Ranking minibinder variants against a Neoheterodontei globin

The target is a globin domain-containing protein from Neoheterodontei.

Target sequence: MGCTSSLVVANKKEKLKHMCSQSHKANIVLTESDKHSIQKSWQLVSNNMPAVGAKIFLLIFALNPHVKKLFPFRDVPDDLCVRDKDFRGHASRFMQAVGAAVDNIDDLENAMAPLLFGLGQQHVHYQGFKPENFDIFVAAILEVLQHEMGRKLTDSMKETWRRVLEFMISKLKDGYENAMKTKVNPL

Starting binder sequence: MKGLTKPEKILAYVDEYLKNDPKYASKNANVDDLVDWDELDNVPDDDDKYDPGFGSKRFIRQLRRQ

This is the structural model for those sequences.
């Protein structure tokens, strides 16, 4: 019991790793100082993750109202979103995913990239979604991190965060592009 | 003081809105209190057209299982 599900999951992850490495070769190289910067700065915001997550999404919706239509709370006014159960759940899960990248900073390529590739593939099914929407999230995350940390986020730390986030988005885009080839050209 | 950028102005307004909300006033608010983890195990693979991005229920379930 449980073993058959674990075998199926492990086989799917290995298939995703193979597909991911074949579709794109972008890698990320972080020094130990870079990894420390990410971990240290994350500690400064991780004790208030629900609020940080909410700020990211409210910033995105204020600047890009069309992106909100991709979410189940699309019809909830922005100033009421923070009380909406679906909004709170989604924003908090979003922050858990960022935290998972920090937790796996030593090996993003093996621990995160295959799952991000698969998540990117799923986005071909969302009506109205465009891959450029992923870039909106990088900008918003960086803006909120700067807001939360002020001078404690140095330009060097911010650039390291940008590289990590852009790596993650690149894997989402690779998965999306891979799935779009199948959707348009089923052969 | 120099003028704030549009994102900075938006975040200043959001800060004022959140500071008195009980779910966000806690310095140690726990994501476990805001996410229904049992619900994640029952998310169907179809019909979830409003679940994009890093906060996707299916994606988070996969992250927790690895």

All the structures and binding effects described here are computed predictions, and none has been measured.

The R64G variant's predicted affinity stays about level with the starting design, our first baseline. Binder Arg64, in helix 3, only grazes target Gln96, and glycine makes no lasting contact. The long side chain apparently contributes little, and the baseline stays as it is.

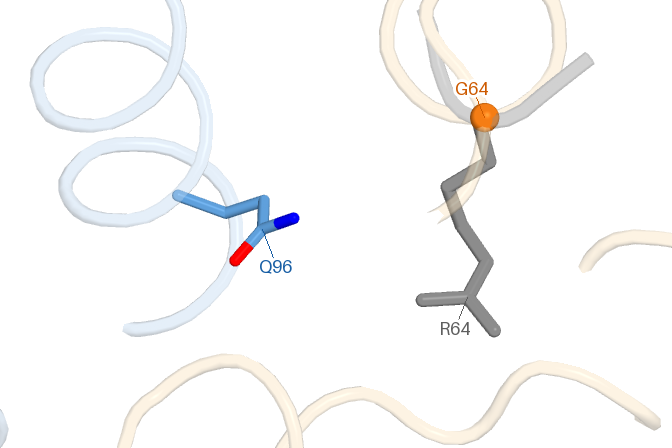
R64G beside target Gln96, with the old side chain in gray, the new one in orange and target residues in blue. Only one of the repeated predictions is pictured each time, with dashes for its possible hydrogen bonds; the discussion ignores those that don't recur across predictions.

The A12T/R58E variant shows essentially unchanged binding in the prediction. Binder position 12, in helix 1, brushes target His147 as either alanine or threonine. In helix 3, Arg58 just reaches target Gln122, and glutamate loses that touch. Such marginal contacts may be why even a charge reversal passes. Neither swap is kept.

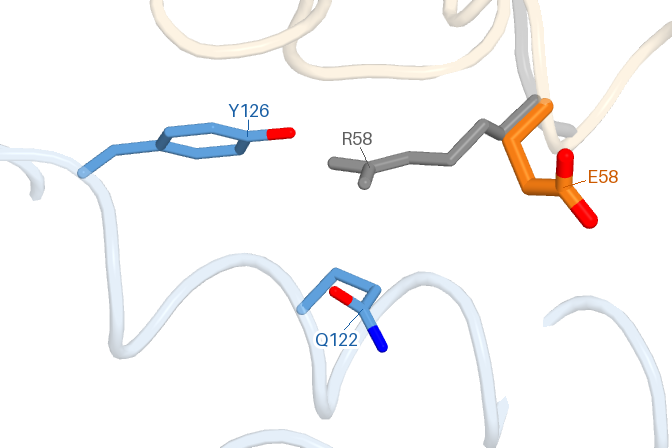
R58E with target Gln122 and Tyr126.

S26N/P52N is predicted to be about neutral for binding, so the baseline stands. Binder loop position 26 remains at the fringe, near target Asn48. Pro52, also in a loop, rests against target Leu70, Phe71 and Tyr126. Asparagine occupies much the same spot, keeps the backbone hydrogen bond to target His90 and adds one to the backbone of Leu70, which may offset the loss of the proline ring.

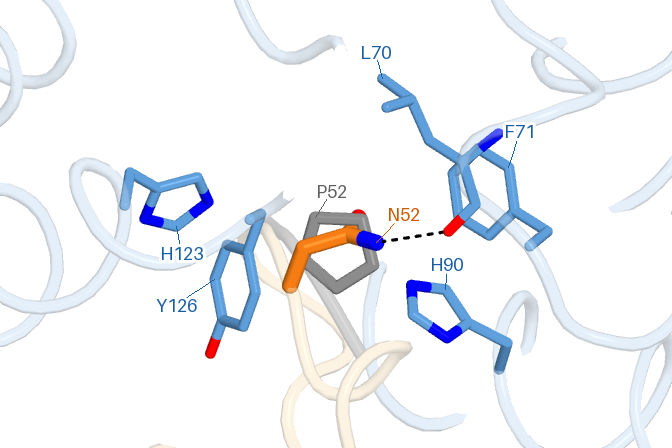
P52N among target Leu70, Phe71, His90, His123 and Tyr126.

When you put D15I/G55L into the binder, predicted affinity falls steeply, and the pair is dropped. In the baseline, Asp15 of helix 1 forms a salt bridge with target Lys55 and a hydrogen bond to His147, while the backbone of binder loop residue Gly55 bonds to target Arg93. The variant cannot be placed reliably on the target. Isoleucine cannot make those polar bonds and leucine may crowd the loop, but either swap or both could be responsible.

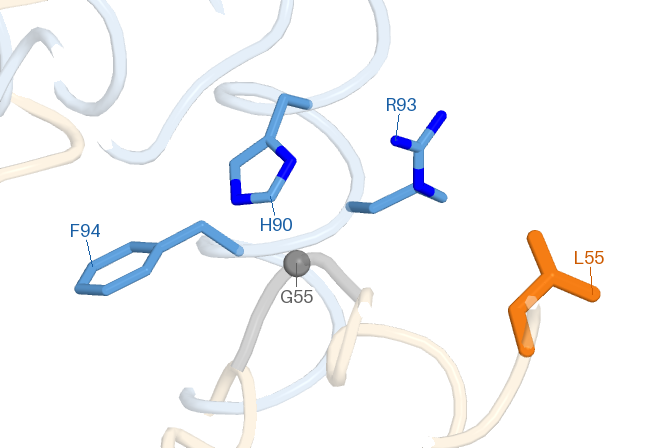
G55L, laid onto the baseline's pose, with target His90, Arg93 and Phe94.

With L18W/Q62M present, the binder's hold is expected to loosen. Leu18 in helix 1 sits against target Lys55 and Val82, and tryptophan also reaches Ala51 and Ala54. However, binder Tyr24 loses target Ala51, and binder Leu11 loses target Leu59 and Glu143, so the large ring may displace its neighbors. Position 62 in helix 3 only skims target Leu115 either way, though its share is not isolated. Both swaps are discarded.

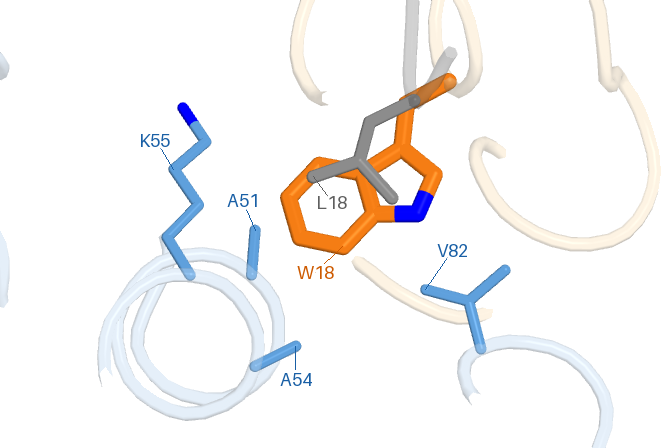
L18W with target Ala51, Ala54, Lys55 and Val82.

Compared with the baseline, the L18P/F59Y variant's modelled binding is judged worse, and it is set aside. Proline gives up binder Leu18's contact with target Lys55, hardly reaches Val82 and may distort helix 1. In helix 3, Phe59 lies against target Ala97, Leu115, Leu116 and Leu119. Tyrosine loses Leu116 and brings a hydroxyl to this greasy patch, so both swaps are plausible culprits.

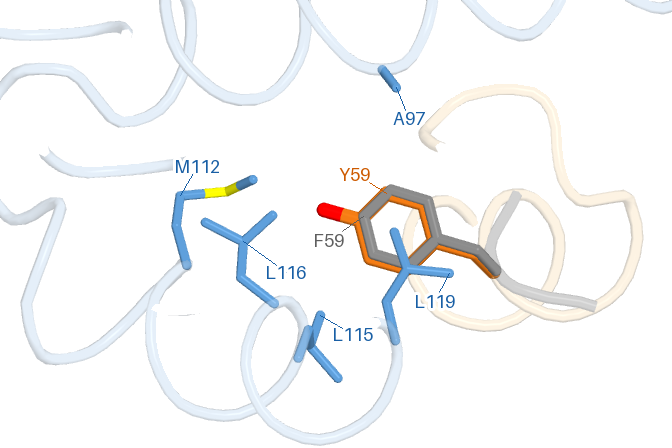
F59Y with target Ala97, Met112, Leu115, Leu116 and Leu119.

The L34F variant's predicted affinity rises above the baseline. This binder loop position contacts target Pro50 and Arg88 before and after. A flat aromatic ring may cover the proline ring and the arginine side chain better than leucine does, although the unchanged partners leave that an inference. Distant contacts shift too, with binder Met1 settling against target Ala62 and Asp78. This design becomes the baseline.

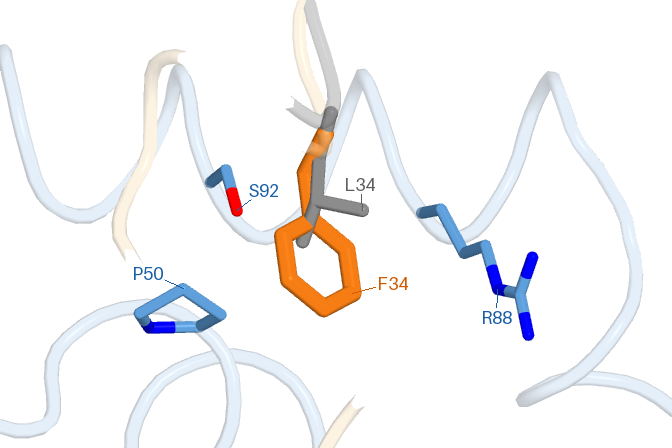
L34F with target Pro50, Arg88 and Ser92.

The P52Y variant shows poorer predicted binding than the new baseline. Tyrosine keeps the binder loop's contacts with target Leu70, Phe71 and Tyr126 and its backbone bond to His90, but loses His123, which proline touches in this baseline. Since asparagine is tolerated here in an earlier pair, tyrosine's bulk is a likelier problem than the loss of proline's rigidity. Pro52 stays.

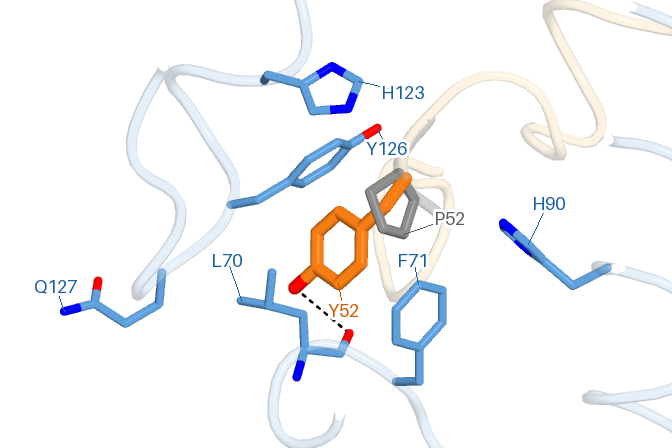
P52Y with target Leu70, Phe71, His90, His123 and Tyr126.

F54W is computed to be roughly neutral relative to the baseline. Binder loop residue Phe54 sits in a hydrophobic pocket formed by target Phe94, Ala97, Leu116, Met168 and Leu172. Tryptophan keeps these and extends to Val98, Ile141, Leu165 and Ile169. The pocket seems to have room for the larger ring, but touching more of it brings no clear gain, so phenylalanine remains.

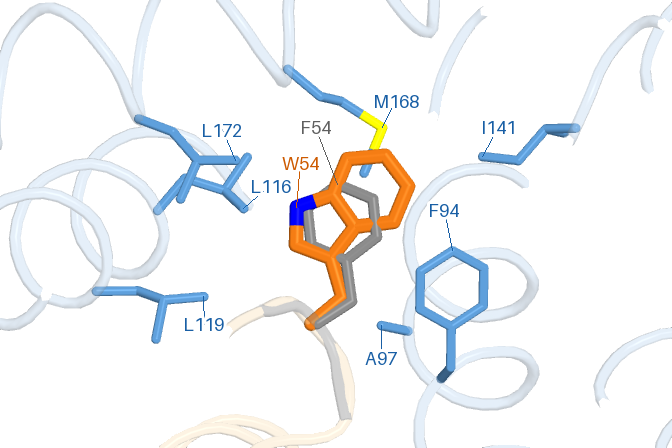
F54W among target Phe94, Ala97, Leu116, Ile141, Met168 and Leu172.

When you put V14M into the binder, predicted affinity holds. Val14 in helix 1 lies against target Lys55 and Leu58, while methionine keeps only Leu58. A nonpolar contact with that leucine may be enough at this position. The baseline keeps valine.

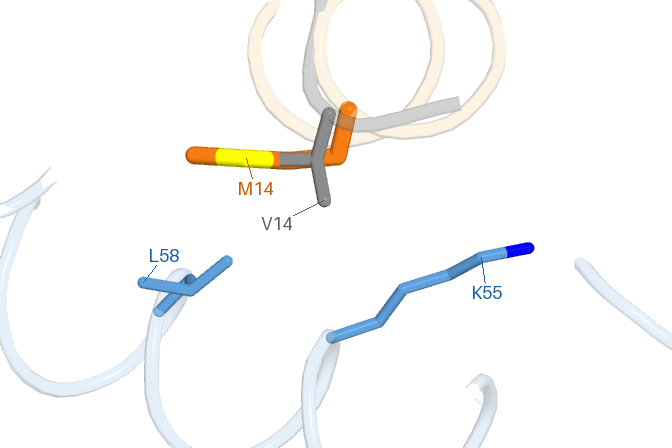
V14M with target Lys55 and Leu58.

With Y24V/F59R present, the binder's hold is predicted to loosen greatly. Binder loop residue Tyr24 covers target Pro50, Ala51, Ala54 and Val82 and hydrogen bonds to the Val82 backbone, while binder Phe59 meets target Leu115, Leu116 and Leu119. No dependable bound arrangement emerges for the variant. Valine lacks tyrosine's reach and hydroxyl, and arginine would put a charge among leucines, so either could do the damage. Neither is carried forward.

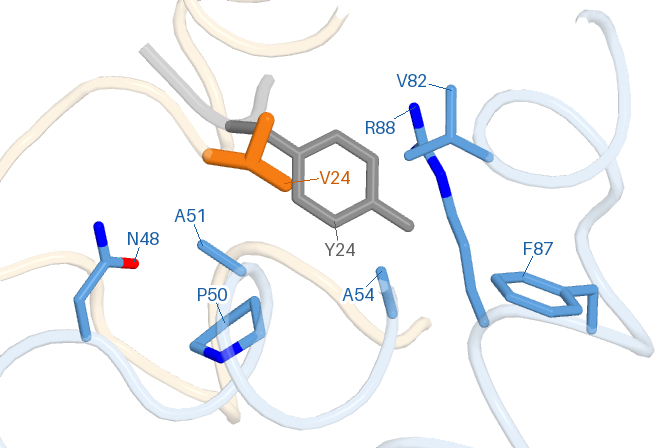
Y24V with target Pro50, Ala51, Ala54, Val82 and Arg88.

Set against the baseline, the M1R variant's computed binding is judged equivalent. The binder's terminal Met1 touches target Ala62 and Asp78, whereas arginine finds no stable partner. Those contacts also vanish in the neutral V14M design, which suggests they are worth little. The baseline is unchanged.

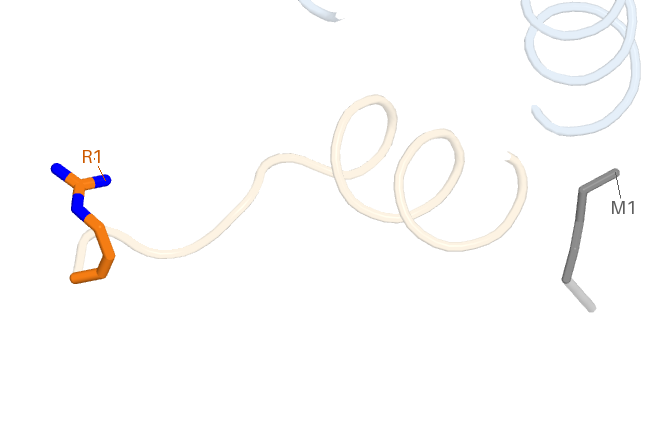
M1R, with the old binder laid onto the new pose and no target residue near enough to draw.

The Y50F variant's predicted affinity stays level with the baseline. Binder loop residue Tyr50 leans on target Leu70 and Phe71, and phenylalanine makes only glancing contact with Leu70, Pro72, Arg74 and Tyr126. Both the hydroxyl and the closer fit appear dispensable, but with nothing gained the swap is not adopted.

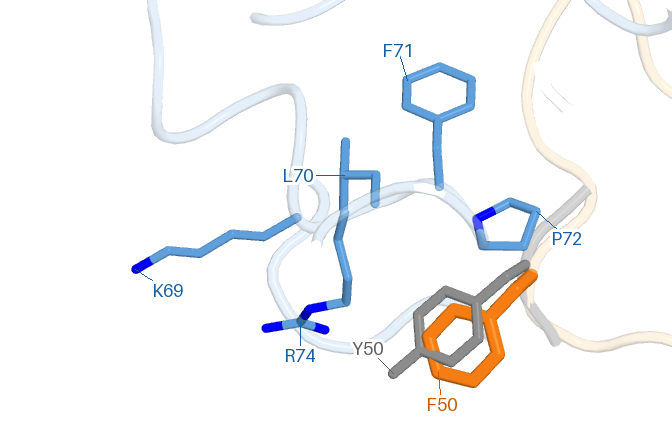
Y50F with target Lys69, Leu70, Phe71, Pro72 and Arg74.

The D51F/R58W variant shows poorer modelled binding and is dropped. Binder loop residue Asp51 has a backbone hydrogen bond to target Tyr126, while phenylalanine instead pushes in among Leu70, Phe71, His123, Phe129, Phe134 and Phe137. At binder position 58, tryptophan trades a hydrogen bond to target Gln122 for contact with Gly118, Leu119 and Gln122. Meanwhile binder Pro52 comes away from target Leu70 and Phe71, so the added bulk may cost the loop its original fit.

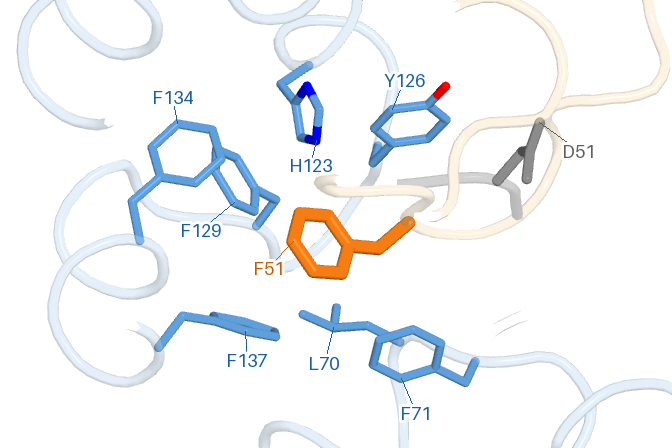
D51F, with the old binder laid onto the new pose, among target Leu70, Phe71, His123, Tyr126, Phe129, Phe134 and Phe137.

L40V/Y50P is predicted to be beneficial for binding. Position 40 in binder helix 2 grazes target Arg93 with either side chain. Proline replaces binder Tyr50's closer fit with light touches on target Leu70, Pro72 and Tyr126, so the local contacts do not explain the gain. Proline may stiffen the loop, and elsewhere binder Asp36 gains a salt bridge to target Lys85 and binder Gln66 a hydrogen bond to target Lys13. Neither swap can take sole credit, and both join L34F in the baseline.

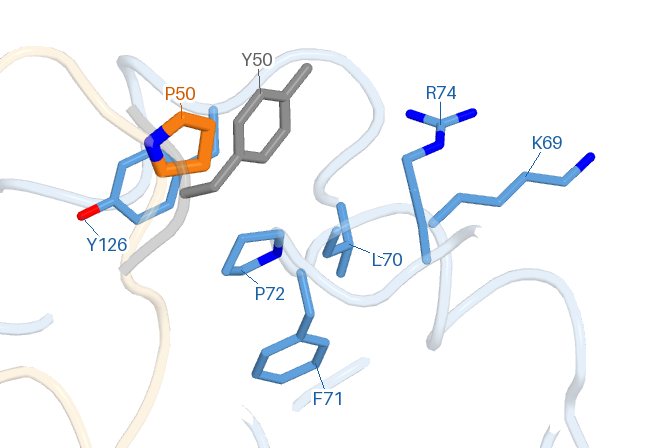
Y50P with target Leu70, Phe71, Pro72, Arg74 and Tyr126.

When you put G55I/S56H into this binder, predicted affinity drops sharply. Isoleucine presses against target His90, Arg93 and Phe94, but glycine's backbone hydrogen bond to Arg93 is gone. Next along the binder loop, Ser56 makes only faint contacts, while histidine meets target Leu119 and Gln122 and bonds to Tyr126. Both designs that enlarge binder Gly55 fare very badly, which suggests the loop needs glycine's small size or flexibility, though neither isolates it. The pair is rejected.

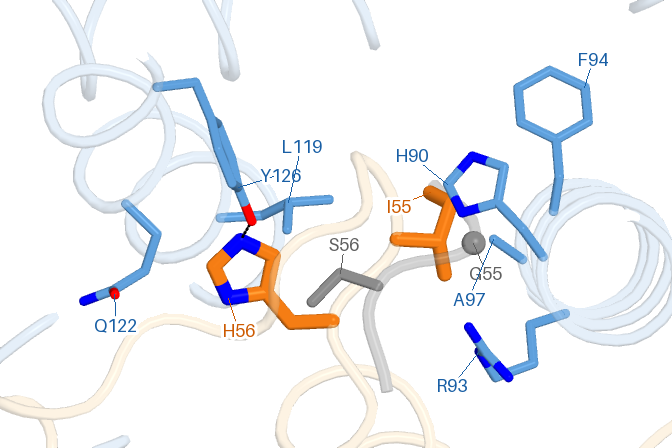
G55I/S56H with target His90, Arg93, Phe94, Leu119, Gln122 and Tyr126.

With V35S/D36E present, the binder's hold is expected to loosen substantially. In the binder loop, Val35 rests on target Ser92 and Arg93, and Asp36 pairs with target Lys85. Neither replacement keeps a lasting contact, and binder Val31 also leaves target Met49 and Pro50. Serine may be too small and polar to seat this stretch, and glutamate does not preserve the salt bridge here despite its matching charge. The baseline stands.

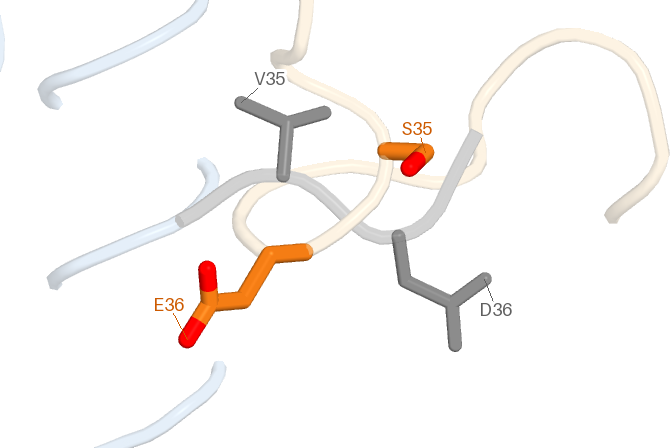
V35S/D36E, with the old binder laid onto the new pose and no target residue close enough to show.

Weighed against the baseline, the N30K/V43A variant's predicted binding is judged about equal. Binder Asn30 brushes target Pro50, and lysine adds only a light touch on Asn47. Binder position 43 has no persistent target contact either way. Both loop positions seem peripheral, and neither swap is kept.

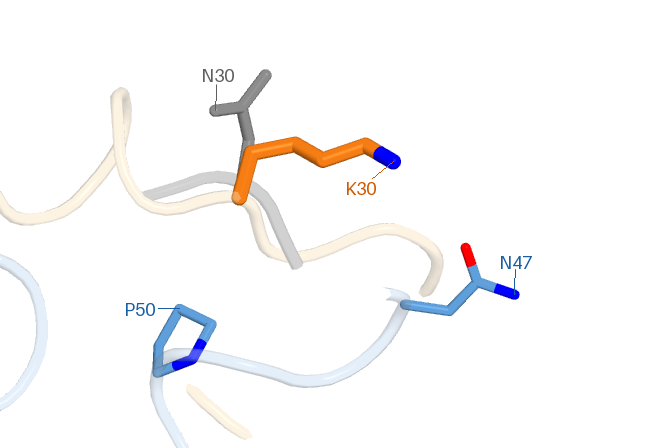
N30K with target Asn47 and Pro50.

The best design overall is L34F/L40V/Y50P, predicted to bind far better than the start, with a confidently modelled interface.

Final binder sequence: MKGLTKPEKILAYVDEYLKNDPKYASKNANVDDFVDWDEVDNVPDDDDKPDPGFGSKRFIRQLRRQ

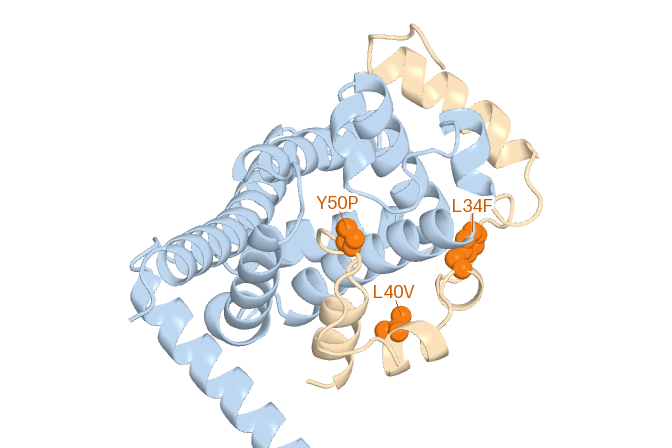
The whole final complex, with the target in pale blue, the binder in pale orange and the L34F/L40V/Y50P side chains as orange spheres.

The predictions favor a binder that covers this target's nonpolar patches with side chains of fitting size. Binder position 54 suits an aromatic ring, phenylalanine or tryptophan, in the pocket around target Phe94 and Met168. Binder Phe59, Ile60 and Leu63 supply a hydrophobic face around target Ala97 and Leu115. Helix 1 offers aliphatic Ile10, Leu11, Val14 and Leu18, with acidic Asp15 facing target Lys55. Around target Pro50, the favored binder residues are aromatic Tyr24 and Phe34, the latter being the only gain traced to a single swap. Just beyond, nonpolar Val35 and acidic Asp36 of the binder meet target Arg93 and Lys85 respectively.

The predictions also favor a compact binder loop, with Pro50 (adopted together with Val40), a modest side chain at 52 and glycine at 55. They argue against tyrosine at 52 and, with the caution due to paired swaps, against bulk at 51, 55, 56 or 58, tryptophan or proline at 18, polarity or charge at 35 or 59, and removing Asp15 or Tyr24. Extra contact alone is a poor guide, since several larger side chains touch more of the target in designs whose predicted binding holds or falls.